Designing a minibinder against the putative HNH nuclease YajD

The target is the putative HNH nuclease YajD from Lentilactobacillus: MIMHECSHVGCTELIPFNVRYCEKHKKQKAHEVIQSHKRNDKFWGFYQSQQWRKTRNAYMDGHPWCEECLRNGRHKLATSVDHIKPLKLCDENEQLSFDNLQSLCPSCHNYKTRQEQKSYINK

The starting binder is: QLRELVERFADKFGSRHADDKEVRRLVEQLRRANRRGRKKRAKALVFRLARVLIRNGNVSPEEVQEAVTEVMEAFERQ

Backbone model:
Amino acid sequence: MIMHECSHVGCTELIPFNVRYCEKHKKQKAHEVIQSHKRNDKFWGFYQSQQWRKTRNAYMDGHPWCEECLRNGRHKLATSVDHIKPLKLCDENEQLSFDNLQSLCPSCHNYKTRQEQKSYINK
Amino acid sequence: QLRELVERFADKFGSRHADDKEVRRLVEQLRRANRRGRKKRAKALVFRLARVLIRNGNVSPEEVQEAVTEVMEAFERQ
Repeated sequence: MIMHECSHVGCTELIPFNVRYCEKHKKQKAHEVIQSHKRNDKFWGFYQSQQWRKTRNAYMDGHPWCEECLRNGRHKLATSVDHIKPLKLCDENEQLSFDNLQSLCPSCHNYKTRQEQKSYINK
Repeated sequence: QLRELVERFADKFGSRHADDKEVRRLVEQLRRANRRGRKKRAKALVFRLARVLIRNGNVSPEEVQEAVTEVMEAFERQ
């Protein structure tokens, strides 16, 4: 039987190759997913919605360059669309408004996400 | 000149990623728009194809960025 380590960071439990997590971490992962959905339920559905996907695609078709890079005189391909005002702070009219969207390249998206986590989580 | 650059862009990624249905569909749409002289649509399709190539992990973001930059400079000269 071919065995490998559990995929959880730092775990050394040997399990069959076709299994991703040991029993302990399988239970832990399922619990984390349930808690995540409970915390973010009203926004998780929004980002999965067809309405958001259509809006995001329409915005990116008109804004293909990372807007942060453009402000710095550079053309870099955007790959994501972020809310300027975070979704949890938006009213109904702001959630899909182009005025509240910006297109970002991977680097700028990652930087903004890290800065927002520092700001909002540490309130 | 623009048409030739767009066709080379489509050929470069179309032949290398022919097993990806979404890439195949976008490449065909891009070639059609290009042949018909639909510049605005062709431009949009170049960007959409580029995003799919990066998202699917088919091509490094750097390689896609280089190819897109070359084609987009030609679009801007129009």

Every structure and outcome here is a computed prediction, and none comes from a laboratory measurement.

Q: What does Val68→Phe, in the binder's fourth helix, do to the starting design?

A: It is predicted to diminish binding. Neither design is placed reliably on the target, so contacts cannot explain why. The starting design remains the incumbent, the best so far and the base for further mutations.

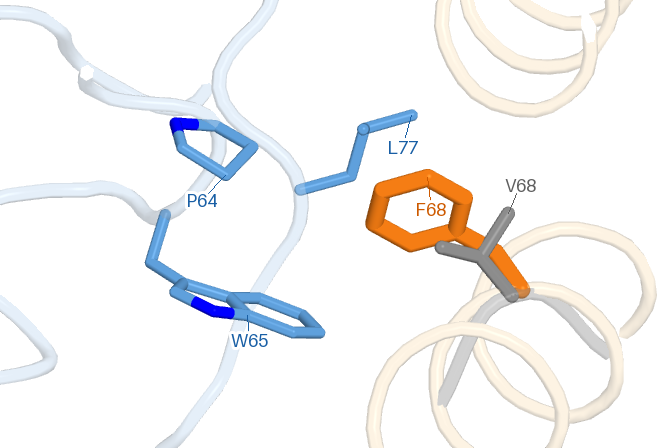
Val68→Phe near target Pro64, Trp65 and Leu77, with the old binder overlaid on the new pose, the old side chain gray, the new one orange and target residues blue. These views use one predicted model apiece and draw its polar contacts as dashes; the text counts only contacts that most of the models share.

Q: What about Pro61→Glu with Thr69→Leu, both in helix 4?

A: This variant ranks far better and becomes the incumbent. The binder now has a defined position, with Glu61 against target Pro106 and Leu69 against target Trp65 and His75. Leucine plausibly covers those rings better than the smaller, more polar threonine, and removing proline may alter the start of the helix, but the two effects cannot be separated.

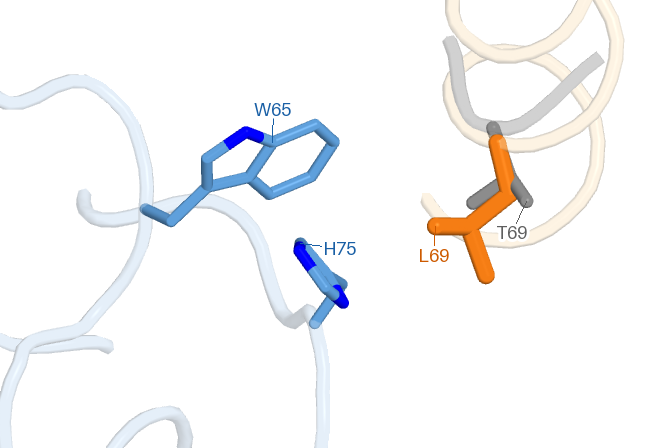
Thr69→Leu beside target Trp65 and His75.

Q: How do Gln65→Asn and Met72→Glu fare in the same helix?

A: The modelled interaction gets weaker. Asn65 keeps glutamine's hydrogen bond to the backbone of target Leu77 and its contact with target Lys76, but no longer packs against Leu77. Glu72 lies against target Trp65, as methionine does, and adds a hydrogen bond. Binder Ile54 and Val68 replace Arg51 on Leu77, while Glu61 leaves target Pro106. This mixed exchange reveals no clear cause.

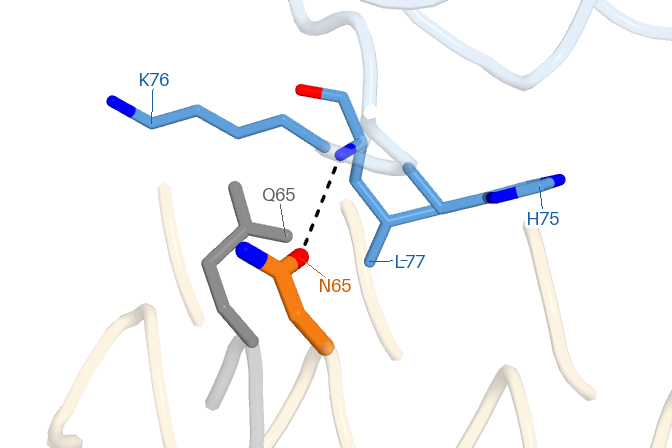
Gln65→Asn with target His75, Lys76 and Leu77.

Q: Suppose we combine Phe47→Tyr and Ala50→Lys in helix 3 with Glu61→Ala and Leu69→Met in helix 4?

A: The predicted effect is strongly negative, and the binder's placement becomes uncertain. In the incumbent, Phe47 rests on target Pro64, Trp65 and Leu77, with Ala50 grazing Leu77. A hydroxyl and a long charged side chain may suit that nonpolar patch poorly, though the mutations at 61 and 69 also replace interface residues.

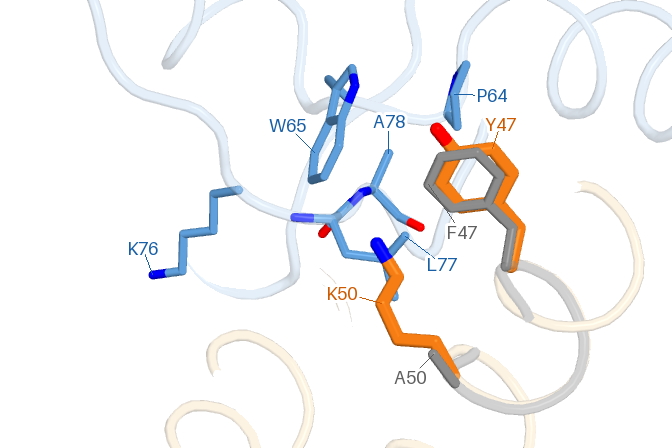
Phe47→Tyr and Ala50→Lys, overlaid on the earlier pose, near target Pro64, Trp65 and Leu77.

Q: What follows from Arg55→Lys in helix 3, plus Gln65→Leu, Val68→Thr and Leu69→Met in helix 4?

A: The variant ranks far worse. Leu65 trades target Lys76 and Leu77, backbone hydrogen bond included, for target Trp65. Thr68 only brushes that tryptophan, where valine packs against it, and Lys55 loses a faint contact with target Thr79. Met69 keeps leucine's partners. Binder Ala44 gains a contact, but Arg51, Ile54 and Glu61 all lose packing, suggesting that the binder shifts.

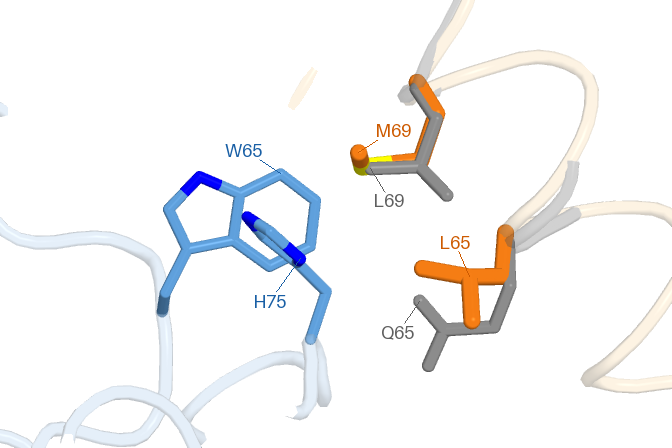
Gln65→Leu and Leu69→Met by target Trp65 and His75, with the old binder overlaid on the new pose.

Q: What does Arg48→Asn do alone in helix 3?

A: Predicted binding is essentially unchanged, and the incumbent stays. Arginine's salt bridge to target Asp61 disappears, as does the one from binder Arg51. These charge pairs apparently contribute little, perhaps because water competes well for the charged groups.

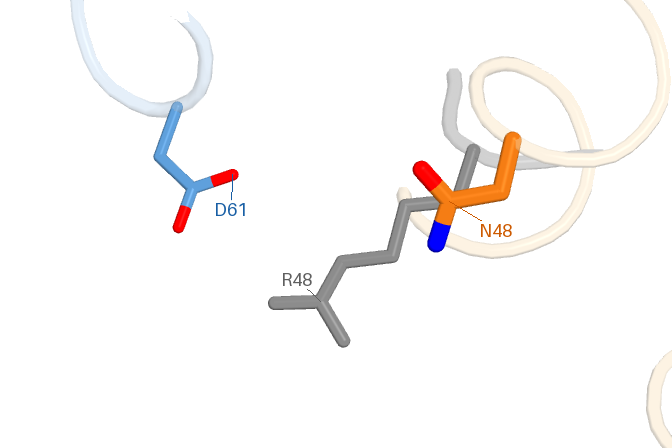
Arg48→Asn near target Asp61.

Q: And if Arg55→Gln in helix 3 accompanies Gln65→Leu in helix 4?

A: The pair is predicted to destabilize the complex greatly. Position 55 skims target Thr79 either way. Leu65, whose side chain cannot hydrogen bond, moves from target Lys76 and Leu77 to Trp65 and His75, and binder Arg51, Ile54 and Glu61 again lose packing. The repeated pattern points toward Leu65 without isolating it.

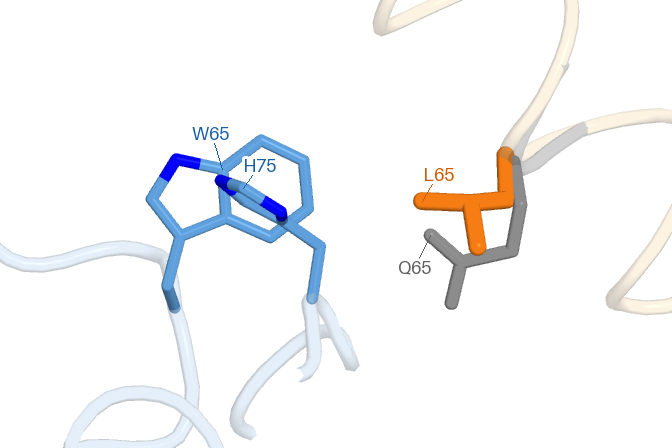
Gln65→Leu by target Trp65 and His75, with the old binder overlaid on the new pose.

Q: How does Gln65→Met fare by itself?

A: It ranks worse. Methionine touches target Trp65 and Leu77 but gives up Lys76 and the backbone hydrogen bond. Binder Ala44 gains a contact, while Arg51 loses its salt bridge and Ile54 and Glu61 lose packing. An amide at 65 probably helps align the binder, since a hydrogen bond is directional in a way that nonpolar contact is not.

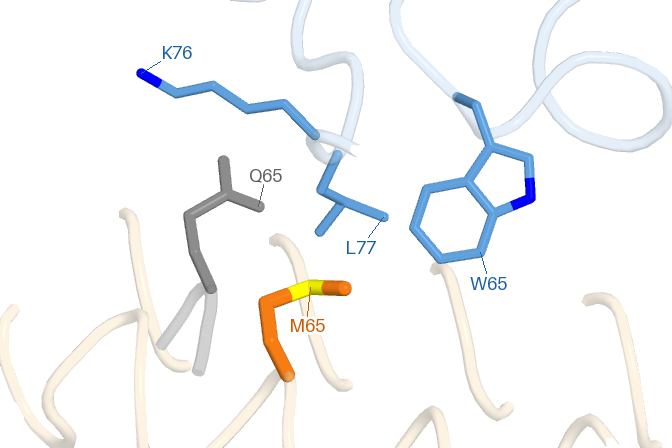
Gln65→Met with target Trp65, Lys76 and Leu77.

Q: What happens with Phe47→Leu, Arg48→Ala and Ile54→Val in helix 3, and Val68→Ala in helix 4?

A: The modelled interaction gets much weaker, and no dependable arrangement emerges. In the incumbent, these side chains together reach target Asp61, Pro64, Trp65, Leu77 and Thr79. Shrinking all four likely leaves too little surface to bury.

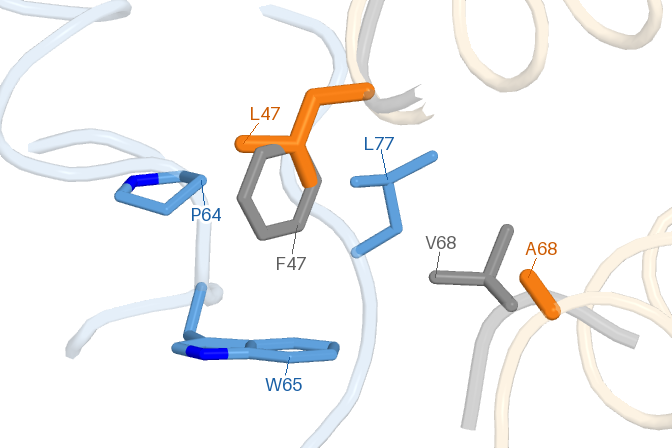
Phe47→Leu and Val68→Ala, overlaid on the earlier pose, near target Pro64, Trp65 and Leu77.

Q: What would you expect from Ala44→Leu in helix 3?

A: It is predicted to boost binding, and it is carried forward. Alanine has no consistent partner, whereas the longer leucine reaches target Asp61 and presumably extends the packed surface. Binder Glu61 also gains a salt bridge to target Lys76.

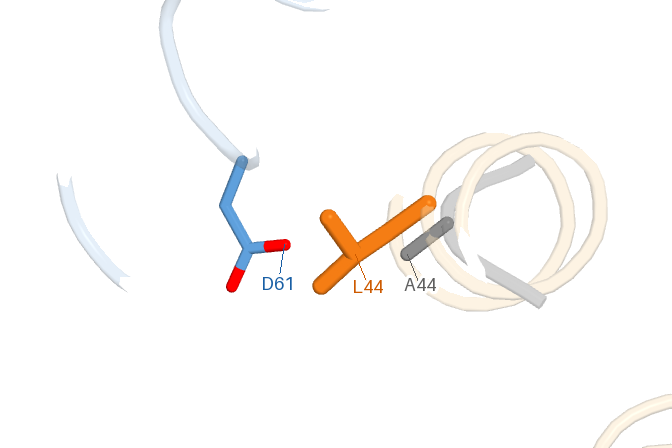
Ala44→Leu beside target Asp61.

Q: How about Ala18→Pro in a loop, Ala50→Gly and Arg55→Met in helix 3, and Gln65→Asn in helix 4?

A: The predicted effect is positive, and all four enter the incumbent. Met55 settles against target Thr79, where arginine has no lasting contact in the preceding design. Asn65 preserves the hydrogen bond to target Leu77, Gly50 just skims that residue, and Pro18 stays off the target. Binder Ile54 and Val68 take over packing on Leu77 from positions 51 and 65, and Glu61 loses its salt bridge. The new methionine contact may help, but no mutation can take sole credit.

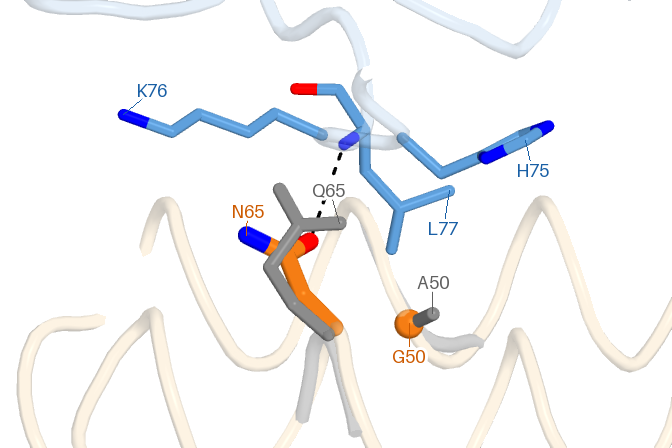
Gln65→Asn and Ala50→Gly near target His75, Lys76 and Leu77, with the old binder overlaid on the new pose.

Q: Where do Ser15→Glu in helix 1 and Met72→Glu in helix 4 leave us?

A: The variant ranks about level and is not adopted. Position 15 has no steady partner before or after. Glu72 keeps the packing on target Trp65 and adds a hydrogen bond, while binder Phe47 loses target Leu77. The gain and loss may cancel.

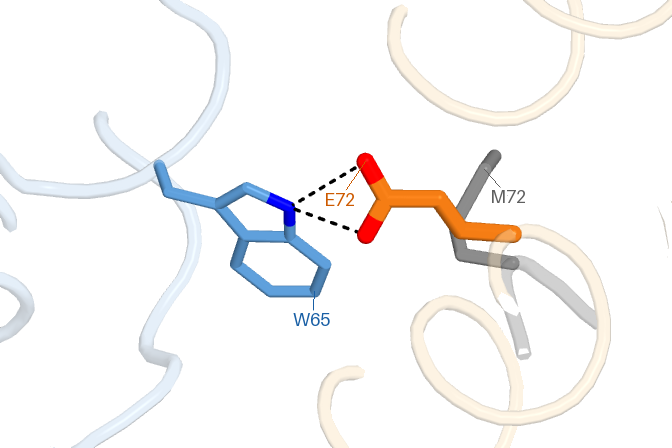
Met72→Glu beside target Trp65.

Q: What comes of Asn56→Ala, Asn58→Thr, Ser60→Pro and Val64→Ile, in and around the loop joining helices 3 and 4?

A: The modelled interaction hardly changes, so the incumbent stands. The first three positions do not engage the target in either design, and isoleucine at 64, like valine, only grazes target Leu77.

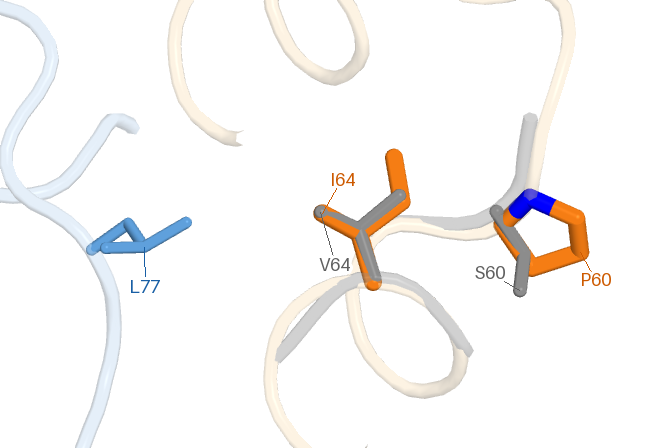
Val64→Ile and Ser60→Pro with target Leu77.

Q: Suppose helix 3 takes Gly50→Leu, Ile54→Met and Met55→Tyr, and helix 4 takes Glu61→Arg?

A: This is predicted to diminish binding sharply, leaving no trustworthy placement. The incumbent's three helix 3 residues lie by target Leu77 and Thr79, where longer or bulkier groups may crowd. Reversing the charge at 61, beside target Pro106, could also contribute.

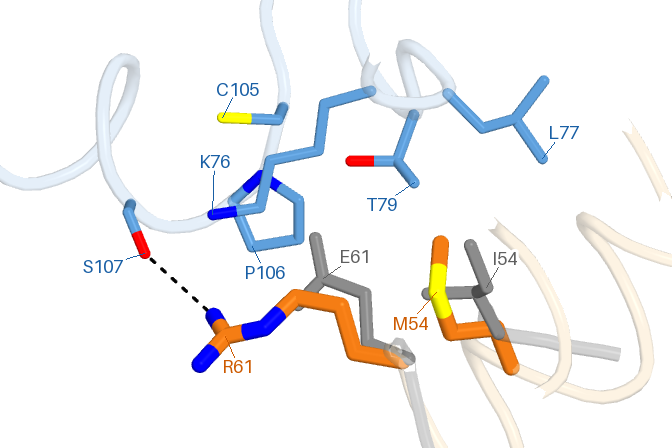
Glu61→Arg and Ile54→Met with target Lys76, Leu77, Thr79 and Pro106.

Q: What of Arg48→Lys and Met55→Phe in helix 3, with Glu61→Asp and Leu69→Thr in helix 4?

A: The variant ranks far worse. Every mutated site loosens: Lys48 forms no salt bridge with target Asp61, Phe55 scarcely reaches target Thr79, and the binder's new Asp61 loses target Pro106. Thr69 barely meets target Trp65 and His75, and binder Arg51 also leaves Thr79. Keeping a charge, as at 48 and 61, does not guarantee keeping a contact.

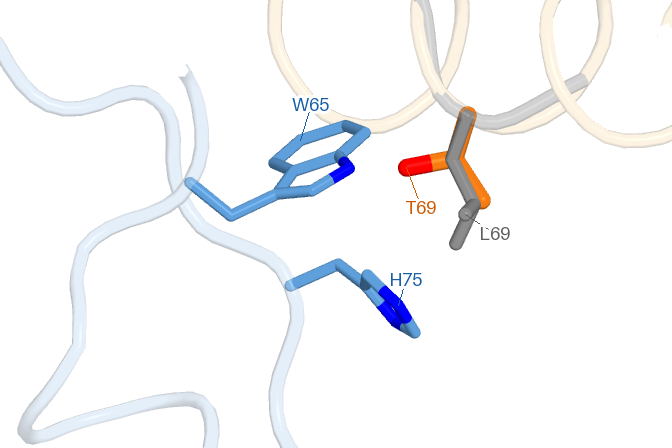
Leu69→Thr beside target Trp65 and His75.

Q: How do Phe47→Tyr and Arg51→Gly in helix 3 combine with Glu61→Met and Asn65→Thr in helix 4?

A: They are predicted to destabilize the complex severely, and its geometry becomes unreliable. Glycine removes a side chain that packs against target Met60 and Thr79 and pairs with Asp61. Threonine replaces the amide at target Leu77, and the residues facing target Pro64 and Pro106 change too. Any of these could matter.

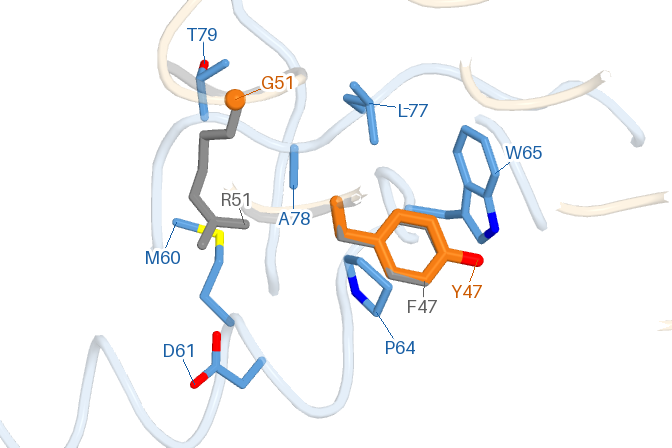
Phe47→Tyr and Arg51→Gly, overlaid on the earlier pose, near target Met60, Asp61, Pro64, Trp65 and Thr79.

Q: What do Arg48→Ala and Arg51→Ser do together in helix 3?

A: The predicted effect is negative. Both salt bridges to target Asp61 vanish, along with Arg51's packing on target Met60 and Thr79. Ser51 gains a hydrogen bond to the backbone of target Ala78, and binder Ile54 reaches target Pro106. Since an earlier variant tolerates losing both bridges, the lost packing is the likelier cost.

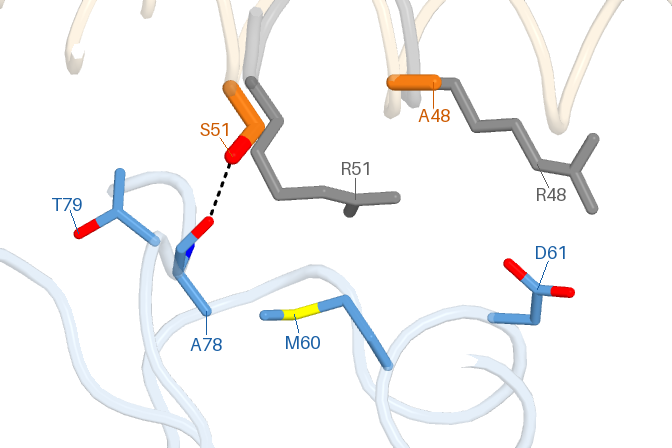
Arg51→Ser and Arg48→Ala with target Met60, Asp61, Ala78 and Thr79.

Q: And Phe47→Trp with Asn56→Leu, also in helix 3?

A: The modelled interaction gets weaker. Trp47 keeps target Pro64 but loses Trp65 and Leu77, and binder Met72 also comes off Trp65. Position 56 remains without a partner, so the larger ring at 47 probably fits less well than phenylalanine.

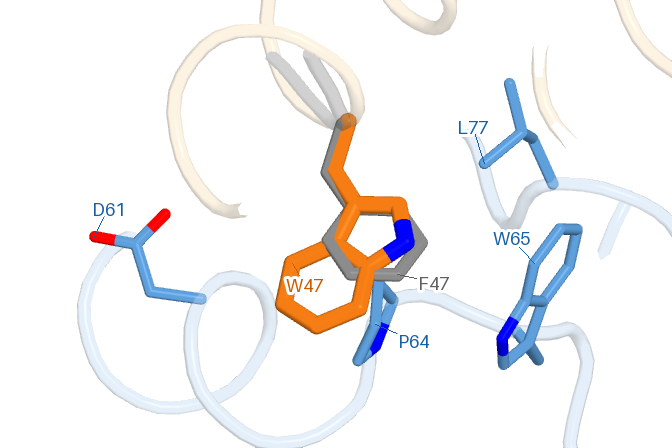
Phe47→Trp with target Asp61, Pro64, Trp65 and Leu77.

Q: What results from Arg16→Lys in helix 1 and Asn58→Gln in the loop after helix 3?

A: The predicted effect is neutral, and neither mutation is kept. Neither position holds a contact with the target before or after.

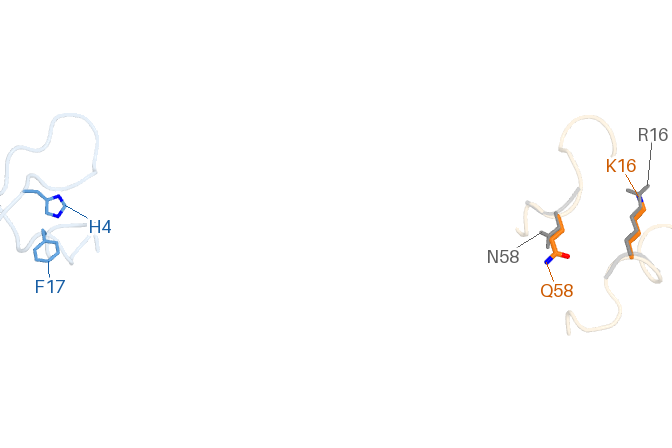
Asn58→Gln and Arg16→Lys with target His4 and Phe17.

The best design overall carries Ala18→Pro, Ala44→Leu, Ala50→Gly, Arg55→Met, Pro61→Glu, Gln65→Asn and Thr69→Leu. It ranks far better than the start and has a confidently predicted interface.

Its sequence is: QLRELVERFADKFGSRHPDDKEVRRLVEQLRRANRRGRKKRAKLLVFRLGRVLIMNGNVSEEEVNEAVLEVMEAFERQ

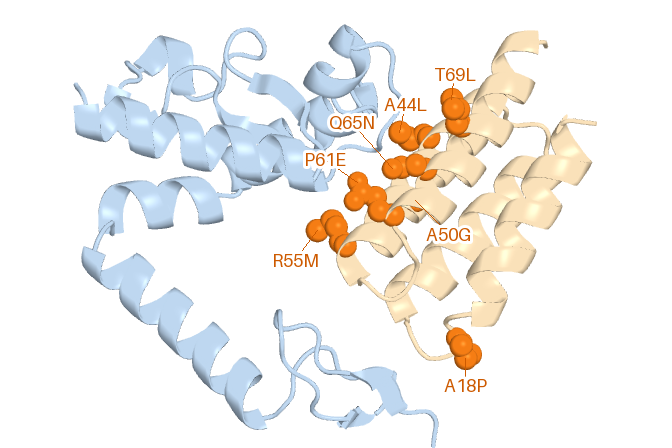
The final complex, with the target pale blue, the binder pale orange and side chains that differ from the start as orange spheres.

The predictions favor a binder whose third and fourth helices cover target Pro64, Trp65, His75, Leu77 and Thr79 with well-fitted nonpolar side chains: Phe47, Ile54, Met55, Val68 and Leu69. Binder Met72 joins them, although glutamate is tolerated there in one of two variants. Leu44 extends the surface to target Asp61 and is the only improvement shown by a single mutation.

Among the binder's polar residues, they favor an amide at 65 bonded to the backbone of target Leu77, glutamate at 61 against target Pro106, and arginine at 51, seemingly for its packing. Arg48's salt bridge appears dispensable, and loop positions 58 and 60 accept the changes tried.

The predictions argue against a nonpolar residue at 65. With less certainty, because the mutations come in groups, they also argue against replacing Phe47, Glu61 or Leu69, adding bulk at 50, and shortening the side chains at 51, 54 or 68.